# Nanobody mutations against an Opitutae plasmid stabilization protein

Near its N-terminus, the plasmid stabilization protein from Opitutae mixes hydrophobic and charged side chains along a strand and neighboring helices. A binder must cover nonpolar surface here without stranding polar groups, which give up water when buried.

Target sequence: MPVELRLSKRFLKSLQKLSDEEHARVEDALIRLQKIWGAPHQHTGLSIRRLHSGYFECRAGLDLRIVYRISLDGLEIVLAGNHDDVRRLLRNE

Starting nanobody (VHH) sequence: QVQLVESGGGLVQAGGSLRLSCAASERTLSLLMVGWFRQAPGKEREFVAAILWLGDTTDYADSVKGRFTISRDNNKNTISLQMNSLKPEDTAVYYCAAGGNSRVSRRPEDYDHWGQGTQVTVSS

Modelled complex:
Amino acid sequence: MPVELRLSKRFLKSLQKLSDEEHARVEDALIRLQKIWGAPHQHTGLSIRRLHSGYFECRAGLDLRIVYRISLDGLEIVLAGNHDDVRRLLRNE
Amino acid sequence: QVQLVESGGGLVQAGGSLRLSCAASERTLSLLMVGWFRQAPGKEREFVAAILWLGDTTDYADSVKGRFTISRDNNKNTISLQMNSLKPEDTAVYYCAAGGNSRVSRRPEDYDHWGQGTQVTVSS
Repeated sequence: MPVELRLSKRFLKSLQKLSDEEHARVEDALIRLQKIWGAPHQHTGLSIRRLHSGYFECRAGLDLRIVYRISLDGLEIVLAGNHDDVRRLLRNE
Repeated sequence: QVQLVESGGGLVQAGGSLRLSCAASERTLSLLMVGWFRQAPGKEREFVAAILWLGDTTDYADSVKGRFTISRDNNKNTISLQMNSLKPEDTAVYYCAAGGNSRVSRRPEDYDHWGQGTQVTVSS
């Protein structure tokens, strides 16, 4: 059963700067993340990493990452962006 | 901020059809749960239909099931409501709403963004 996703205001704002192609890659990555959630098996190219402050990231493309948090109710999607965007997020935590 | 703009409302005779559209000011609409609500004078806002961005799951109020169809256009930045076999009781202001959840909801409280509404009037 797919995990519930919640798209934060920060995430939605981060999408404003993405190209149509990057937007499509983010959508695809979120669909994949939702499908594999709760399974102890591997994934198809998401490259999931744990970050500081309880954040996780997965890849949506060459220079495109999605940052999220895990909660009791599902996943909160916090940001889509490049390495520098992720670094900036973590610095403010 | 996501800003939603409805269009396609108007006056139509009973039995007629209208197609409402909801466009976002940003390219995020395809990632949201999107719903249509309506409000007739003196009544509470009621759920009409909703669509999820994942899996294209839809839900309809019983009063419109079989007559109305919610869909994404080829451009995922627009959600449409095709309304067929319209009745006078369908007369209302129709609102587009969006929420960042991956689960359909019939509750207005679960939607974070609202349009200003478009009037639909069905004459007998």

All structures and outcomes come from prediction and may not hold in real binding. Each design was compared with the baseline, the best design up to that point. Mutations are in the binder, mostly written with the loop (CDR) that holds them, and numbering is sequential along each chain rather than by an antibody scheme.

## Gly100→Gln

Gly100 lay in CDR3 of the starting nanobody, which could not be placed reliably on the target and so had no assignable contacts. When Gly100→Gln was modeled, the complex was destabilized. The placement remained uncertain, leaving the cost of the long polar side chain unexplained.

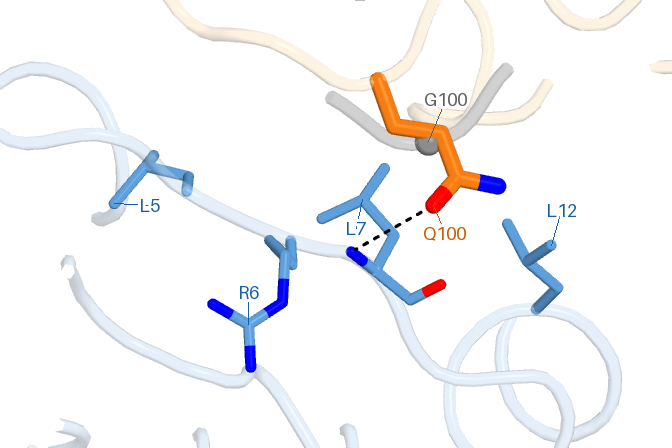
Gly100→Gln near target Leu5, Arg6, Leu7 and Leu12, with the old side chain gray, the new one orange and target residues blue. The close-ups each come from a single predicted structure, whose polar contacts are dashed; the text goes by what most predictions agree on, which may be fewer bonds.

## Leu32→Ser

Leu32 in CDR1, also without known partners, was exchanged for a small hydroxyl side chain. The mutation left the nanobody a weaker predicted binder. Lost hydrophobic surface may have been responsible, but no dependable pose was available to confirm this.

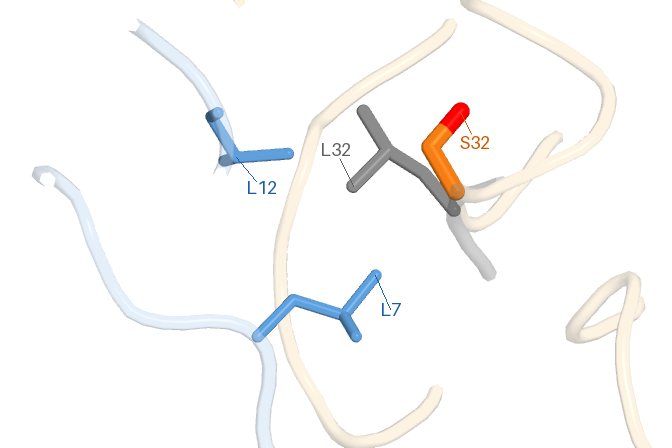
Leu32→Ser beside target Leu7 and Leu12.

## Ser102→Glu

Ser102 in CDR3 had no defined contacts when it was replaced with glutamate. On introducing this mutation into the baseline, predicted binding was weakened. The complex stayed unresolved, so the effects of added length and negative charge could not be separated.

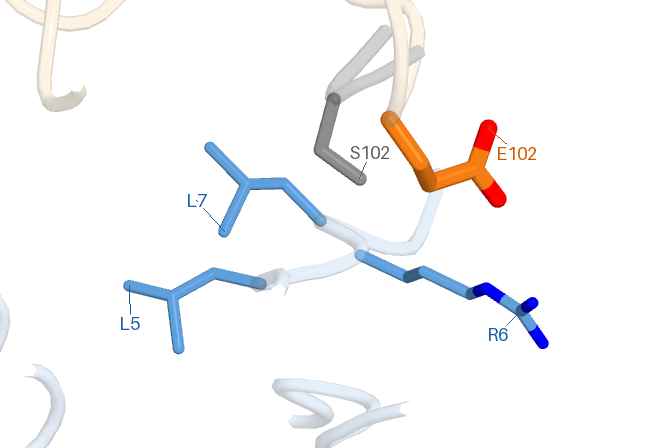
Ser102→Glu near target Leu5, Arg6 and Leu7, with the old binder laid onto the new pose.

## Leu31→Trp

Tryptophan replaced Leu31, a CDR1 residue whose partners were likewise unknown. The mutation left the predicted interaction about as it was, and leucine was kept. No clear binding mode emerged, although the position appeared to tolerate a large aromatic ring.

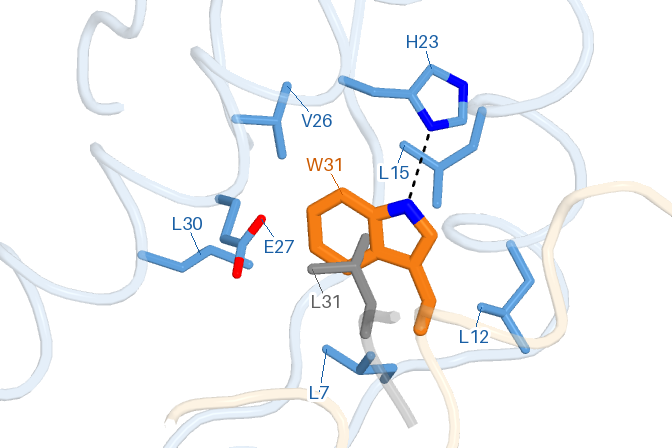
Leu31→Trp among target Leu7, Leu12, Leu15, His23, Val26, Glu27 and Leu30.

## Glu26→Tyr

Glu26 in CDR1, with no established contacts, gave up its charge for an aromatic ring. Against the baseline, the computed outcome was negative for binding. The model was too uncertain to show why.

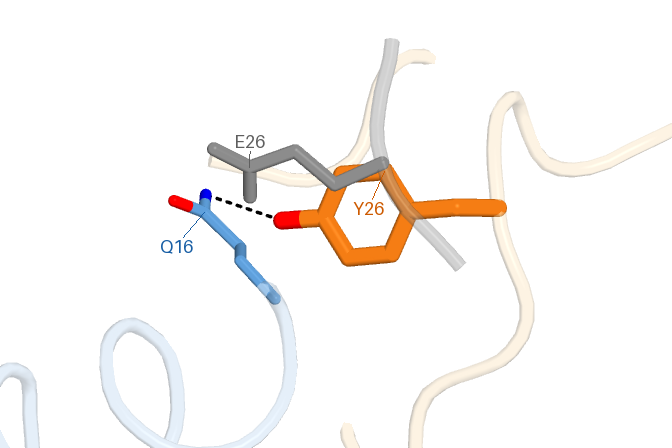
Glu26→Tyr next to target Gln16.

## Leu31→Ser

Leu31 in CDR1, still without assigned partners, was shortened to serine. When this mutation was modeled, the complex became less stable. No contacts could be trusted, but the contrast with tryptophan suggested that position 31 needed hydrophobic bulk.

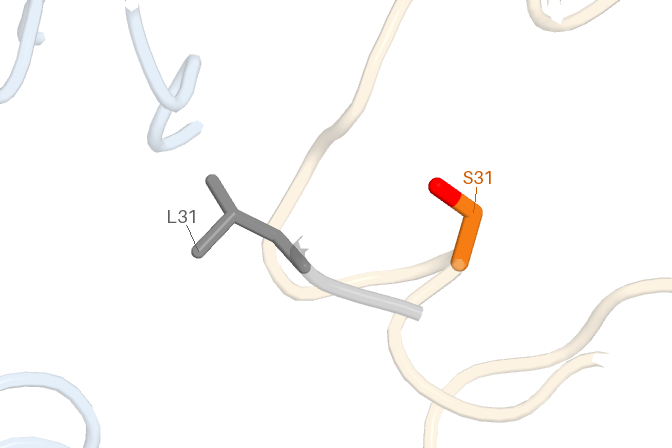
Leu31→Ser with the old binder laid onto the new pose and no target residue close enough to be drawn.

## Leu52→Asn

Leu52 in CDR2, whose relation to the target was undefined, was replaced with a polar residue of similar size. The mutation made the nanobody a stronger predicted binder, and this design became the baseline.

The nanobody now took up a defined position, with CDR3 along the target's N-terminal strand and CDR1 against its helices. Asn52 itself made no persistent contact with the target. Its benefit was therefore probably indirect, perhaps through the shape of CDR2.

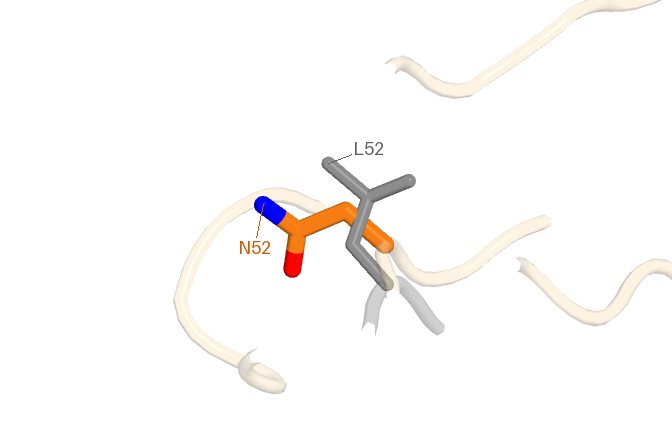
Leu52→Asn, with no target residue near enough to be drawn.

## Asn101→Gly

Asn101 in CDR3 only grazed target Glu4, Leu5 and Arg6. When Asn101→Gly was introduced into the baseline, predicted binding weakened. Gly101 still brushed Leu5 and Arg6, but binder Arg103 lost its packing on target Met1 and its hydrogen bond to the backbone of target Pro2. Glycine's flexibility may have loosened the adjoining part of the loop.

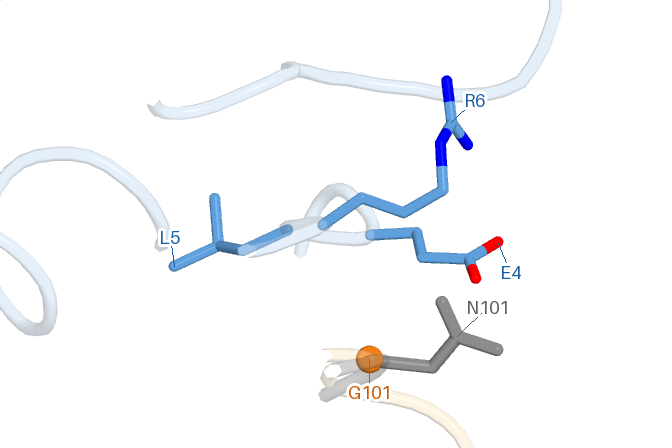
Asn101→Gly opposite target Glu4, Leu5 and Arg6.

## Ser102→Ile

Ser102 in CDR3 hydrogen-bonded to target Glu4 and packed on target Leu5, whose backbone it bonded through both main chain and side chain. Isoleucine here greatly weakened the predicted interaction, and the defined pose was lost. Isoleucine is branched and has no hydroxyl. Together with the glutamate result, this suggested a need for a small hydrogen-bond donor beside the strand.

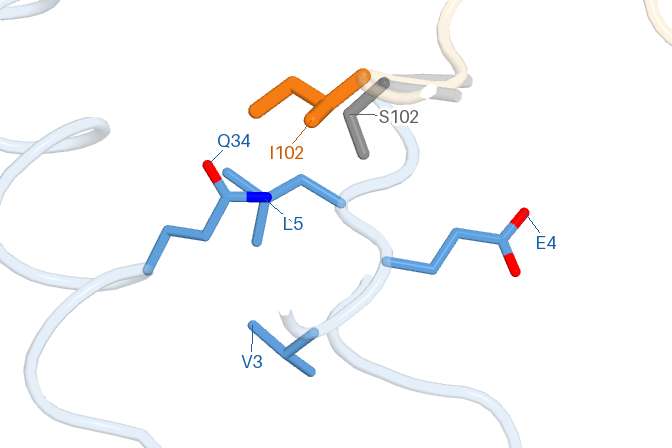
Ser102→Ile near target Val3, Glu4, Leu5 and Gln34.

## Glu26→Val and Leu32→Lys

In CDR1, Glu26 hydrogen-bonded to and lay against target Gln16, while Leu32 packed on target Leu12. The computed outcome of the paired mutations was strongly negative for binding, and the nanobody could no longer be placed with confidence. Valine could not supply the side-chain hydrogen bond, and lysine put a charge where leucines had met. Either could have contributed, as both positions had also resisted single mutations.

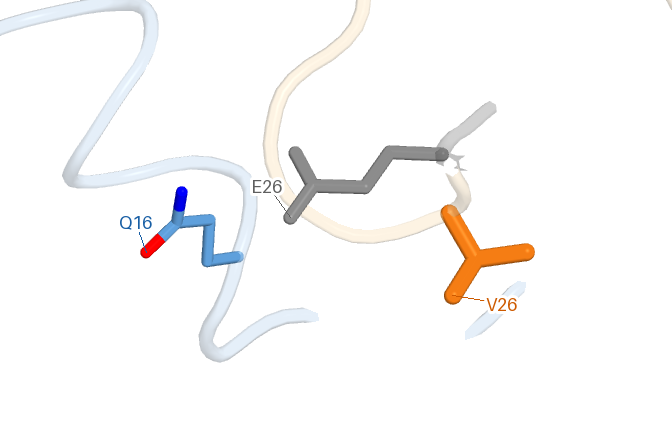
Glu26→Val beside target Gln16, with the variant laid onto the earlier design's pose.

## Leu29→Phe and Gly100→Pro

Leu29 in CDR1 had no lasting target contact, and Gly100 in CDR3 formed a main-chain hydrogen bond with target Leu7. When both mutations were modeled, the complex was stabilized, and the pair joined Asn52 in the baseline.

Pro100 kept the hydrogen bond and added packing on Leu7, while Phe29 made no steady contact. Binder Arg27 exchanged its salt bridge with target Glu27 for one with target Asp20 and gained hydrogen bonds to the backbone of target Leu15 and Leu18. Proline may have stiffened CDR3 as glutamine could not, and phenylalanine may have reshaped CDR1, but neither was tested alone.

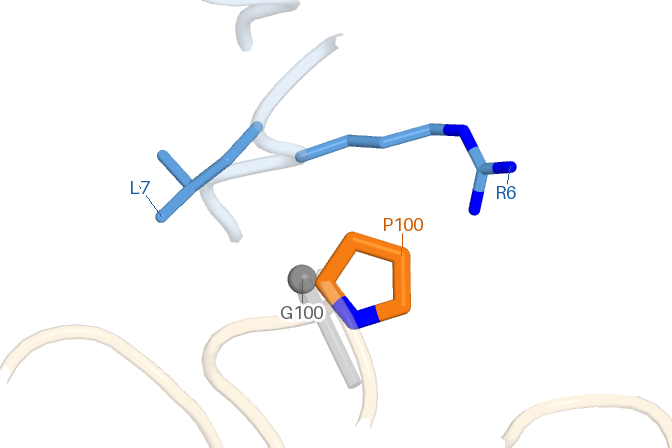
Gly100→Pro against target Arg6 and Leu7.

## Arg27→Thr

Arg27 in CDR1 bonded to the backbone of target Leu15, Leu18 and Ser19, formed the salt bridge with Asp20, and both packed on and hydrogen-bonded to target His23. Threonine left the nanobody a weaker predicted binder.

Thr27 held only a main-chain hydrogen bond to His23. Binder Ser30 also lost its bond to target Glu27, and new packing of binder Leu31 on His23 did not compensate. Arginine's reach and charge probably suited the carbonyls and acid clustered at this helix end.

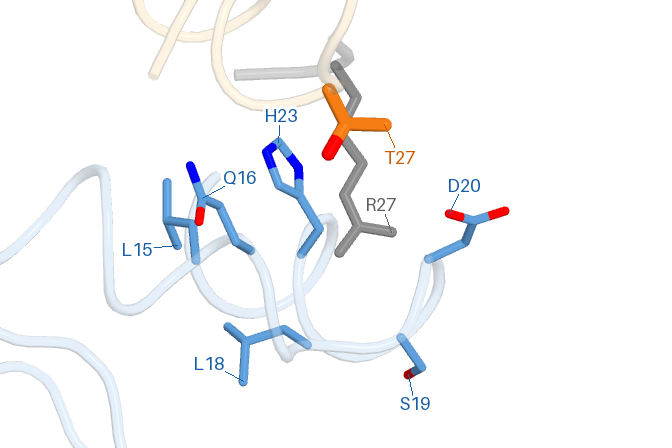
Arg27→Thr near target Leu15, Gln16, Leu18, Ser19, Asp20 and His23.

## Leu31→Asp and Pro100→Thr

Leu31 in CDR1 packed on target Phe11 and Glu27, and Pro100 in CDR3 engaged target Leu7. With both mutations introduced, predicted binding was greatly weakened.

The nanobody moved to a different pose. Asp31 formed a salt bridge with target Arg59 and contacted target Arg25, Gly61 and Leu62, while Thr100 only skimmed target Glu21, Arg25 and Leu62. An acid was plausibly unsuited to the original site beside Phe11 and Glu27, although the loss of proline may have mattered as much.

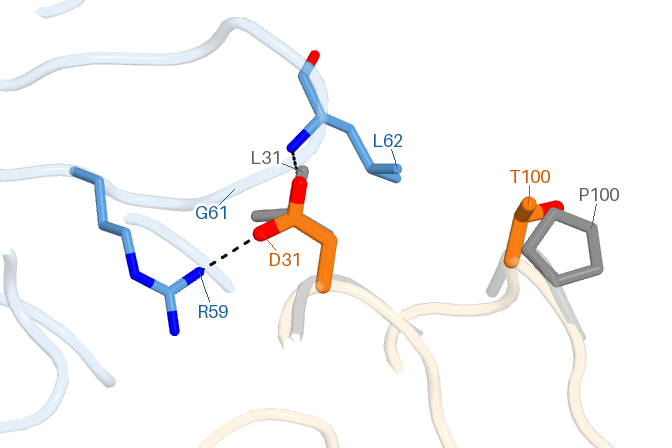
Leu31→Asp from the design with Pro100→Thr, near target Arg59, Gly61 and Leu62, with the old binder laid onto the new pose.

## Leu31→Phe

Phenylalanine replaced Leu31, the CDR1 residue resting on target Phe11 and Glu27. The mutation left the predicted interaction essentially unchanged, and the baseline was retained.

Phe31 kept those partners and also reached target Leu7, Leu15, His23, Val26 and Leu30. However, binder Glu26 lost its hydrogen bond to target Gln16, and binder Arg27 lost bonds to target His23 and the Leu15 backbone. The wider packing may have been offset by these polar losses. As with tryptophan, extra bulk brought no net gain.

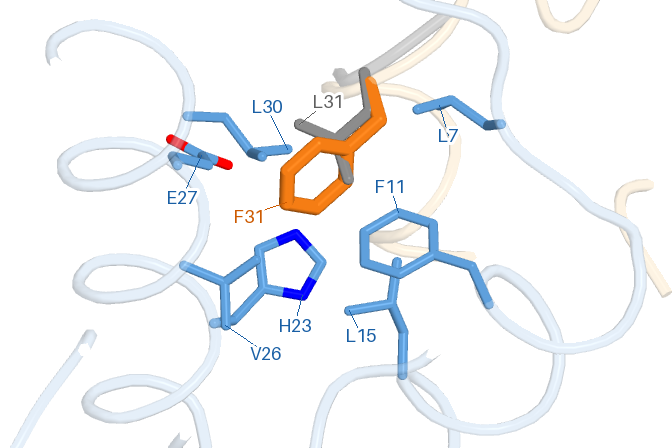
Leu31→Phe among target Leu7, Phe11, Leu15, His23, Val26, Glu27 and Leu30.

## Trp53→Leu

Trp53 in CDR2 packed on target Leu5, Leu30 and Ile31, spanning strand and helix. For Trp53→Leu, the computed outcome was strongly negative for binding, and no reliable pose remained. Leucine, although hydrophobic, was probably too small to cover the surface bridged by the indole ring.

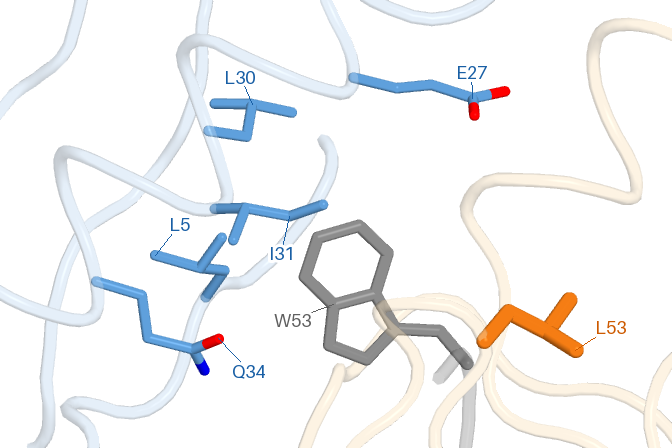
Trp53→Leu near target Leu5, Glu27, Leu30, Ile31 and Gln34.

## Ser102→Asp

Ser102 in CDR3 packed on target Leu5 and bonded to its backbone through both main chain and hydroxyl. When Ser102→Asp was modeled, the complex was destabilized.

Asp102 preserved the packing and main-chain bond and added a hydrogen bond to target Gln34, while binder Trp53 gained packing on target Glu27. The side-chain bond to the Leu5 backbone disappeared, however. Like glutamate and isoleucine, aspartate lacks serine's donor hydroxyl, which probably accounted for the loss.

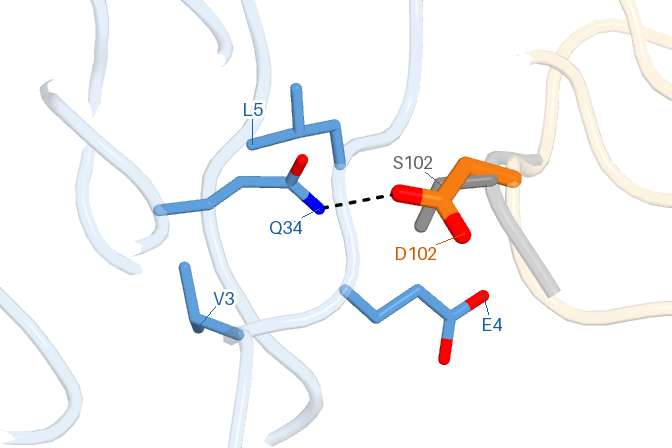
Ser102→Asp beside target Val3, Glu4, Leu5 and Gln34.

## Asn101→Trp and Ser102→Pro

In CDR3, Asn101 lightly touched target Glu4, Leu5 and Arg6, and Ser102 was hydrogen-bonded to Leu5. The two mutations left the nanobody a much weaker predicted binder, without a settled position on the target. Proline has neither a hydroxyl nor a backbone NH to offer the strand, and tryptophan may have crowded it. Their separate effects were unknown.

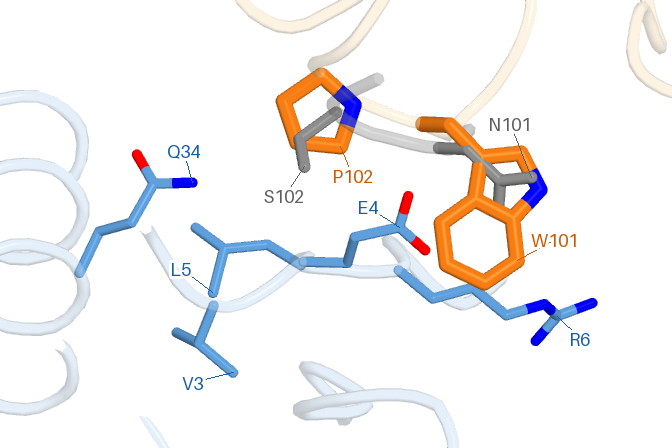
Asn101→Trp and Ser102→Pro near target Val3, Glu4, Leu5, Arg6 and Gln34.

## Asn101→Ser

Serine replaced Asn101, the CDR3 residue in marginal contact with target Glu4, Leu5 and Arg6. When this mutation was introduced into the baseline, predicted binding improved greatly, and it was carried forward.

Ser101 formed a hydrogen bond with Glu4. Meanwhile, binder Arg103 lost its salt bridge to Glu4, binder Glu26 its bond to target Gln16, and binder Leu32 its packing on target Leu12. A short hydroxyl side chain may have suited the strand better than asparagine while being less flexible than glycine, but the contacts did not fully explain so large a gain.

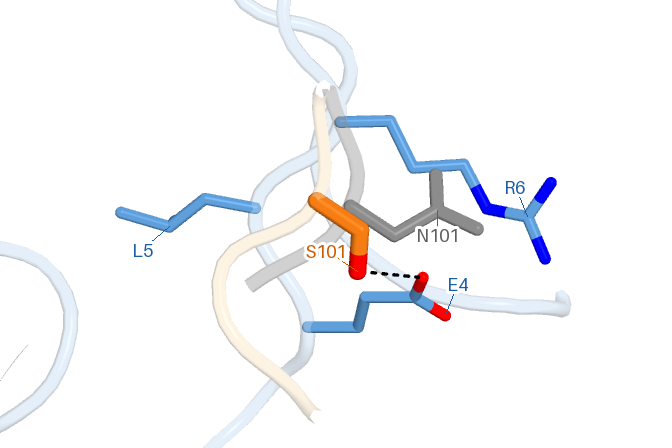
Asn101→Ser opposite target Glu4, Leu5 and Arg6.

## Final design and requirements of the site

The best design carried Leu29→Phe, Leu52→Asn, Gly100→Pro and Asn101→Ser. Its predicted binding was far better than that of the starting nanobody, and its interface was modeled with confidence.

Final sequence: QVQLVESGGGLVQAGGSLRLSCAASERTFSLLMVGWFRQAPGKEREFVAAINWLGDTTDYADSVKGRFTISRDNNKNTISLQMNSLKPEDTAVYYCAAGPSSRVSRRPEDYDHWGQGTQVTVSS

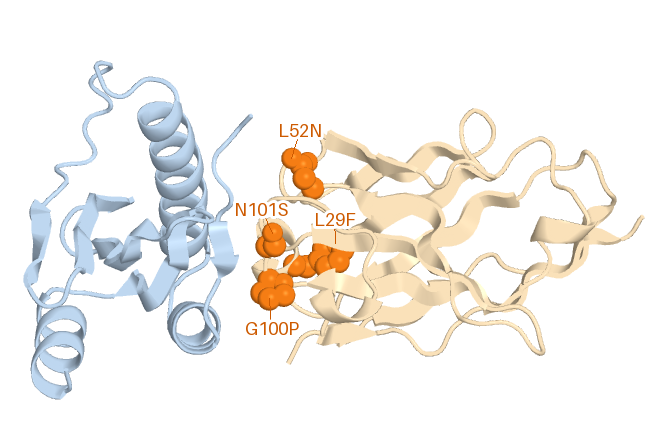
The whole final complex, with the target pale blue, the binder pale orange and side chains that differ from the start shown as orange spheres.

Along the target strand, the predictions favored a CDR3 that paired with the backbone and carried compact side chains. Pro100 engaged target Leu7, Ser101 bonded to Glu4, and Ser102 bonded to Leu5 and Gln34. Binder Arg103 extended the interface to target Met1 and Pro2.

On the helices, they favored a broad aromatic at binder position 53 over target Leu5, Leu30 and Ile31, with binder Leu54 alongside. Position 31 needed a hydrophobic side chain against target Phe11, and leucine sufficed. Position 27 suited a long cation reaching target Asp20 and nearby backbone carbonyls, supported by binder Thr28 on target Leu15 and Ser30 on target Glu27. Asn52 was preferred to leucine despite making no steady contact.

The predictions disfavored replacing Ser102, shrinking Trp53 or Arg27, placing glycine at 101 or glutamine at 100, and making position 31 small and polar. Mutations at 26 and 32 also fared poorly, although neither residue held a steady target contact in the final design. Added contacts were no guarantee of improvement when existing hydrogen bonds were lost in exchange.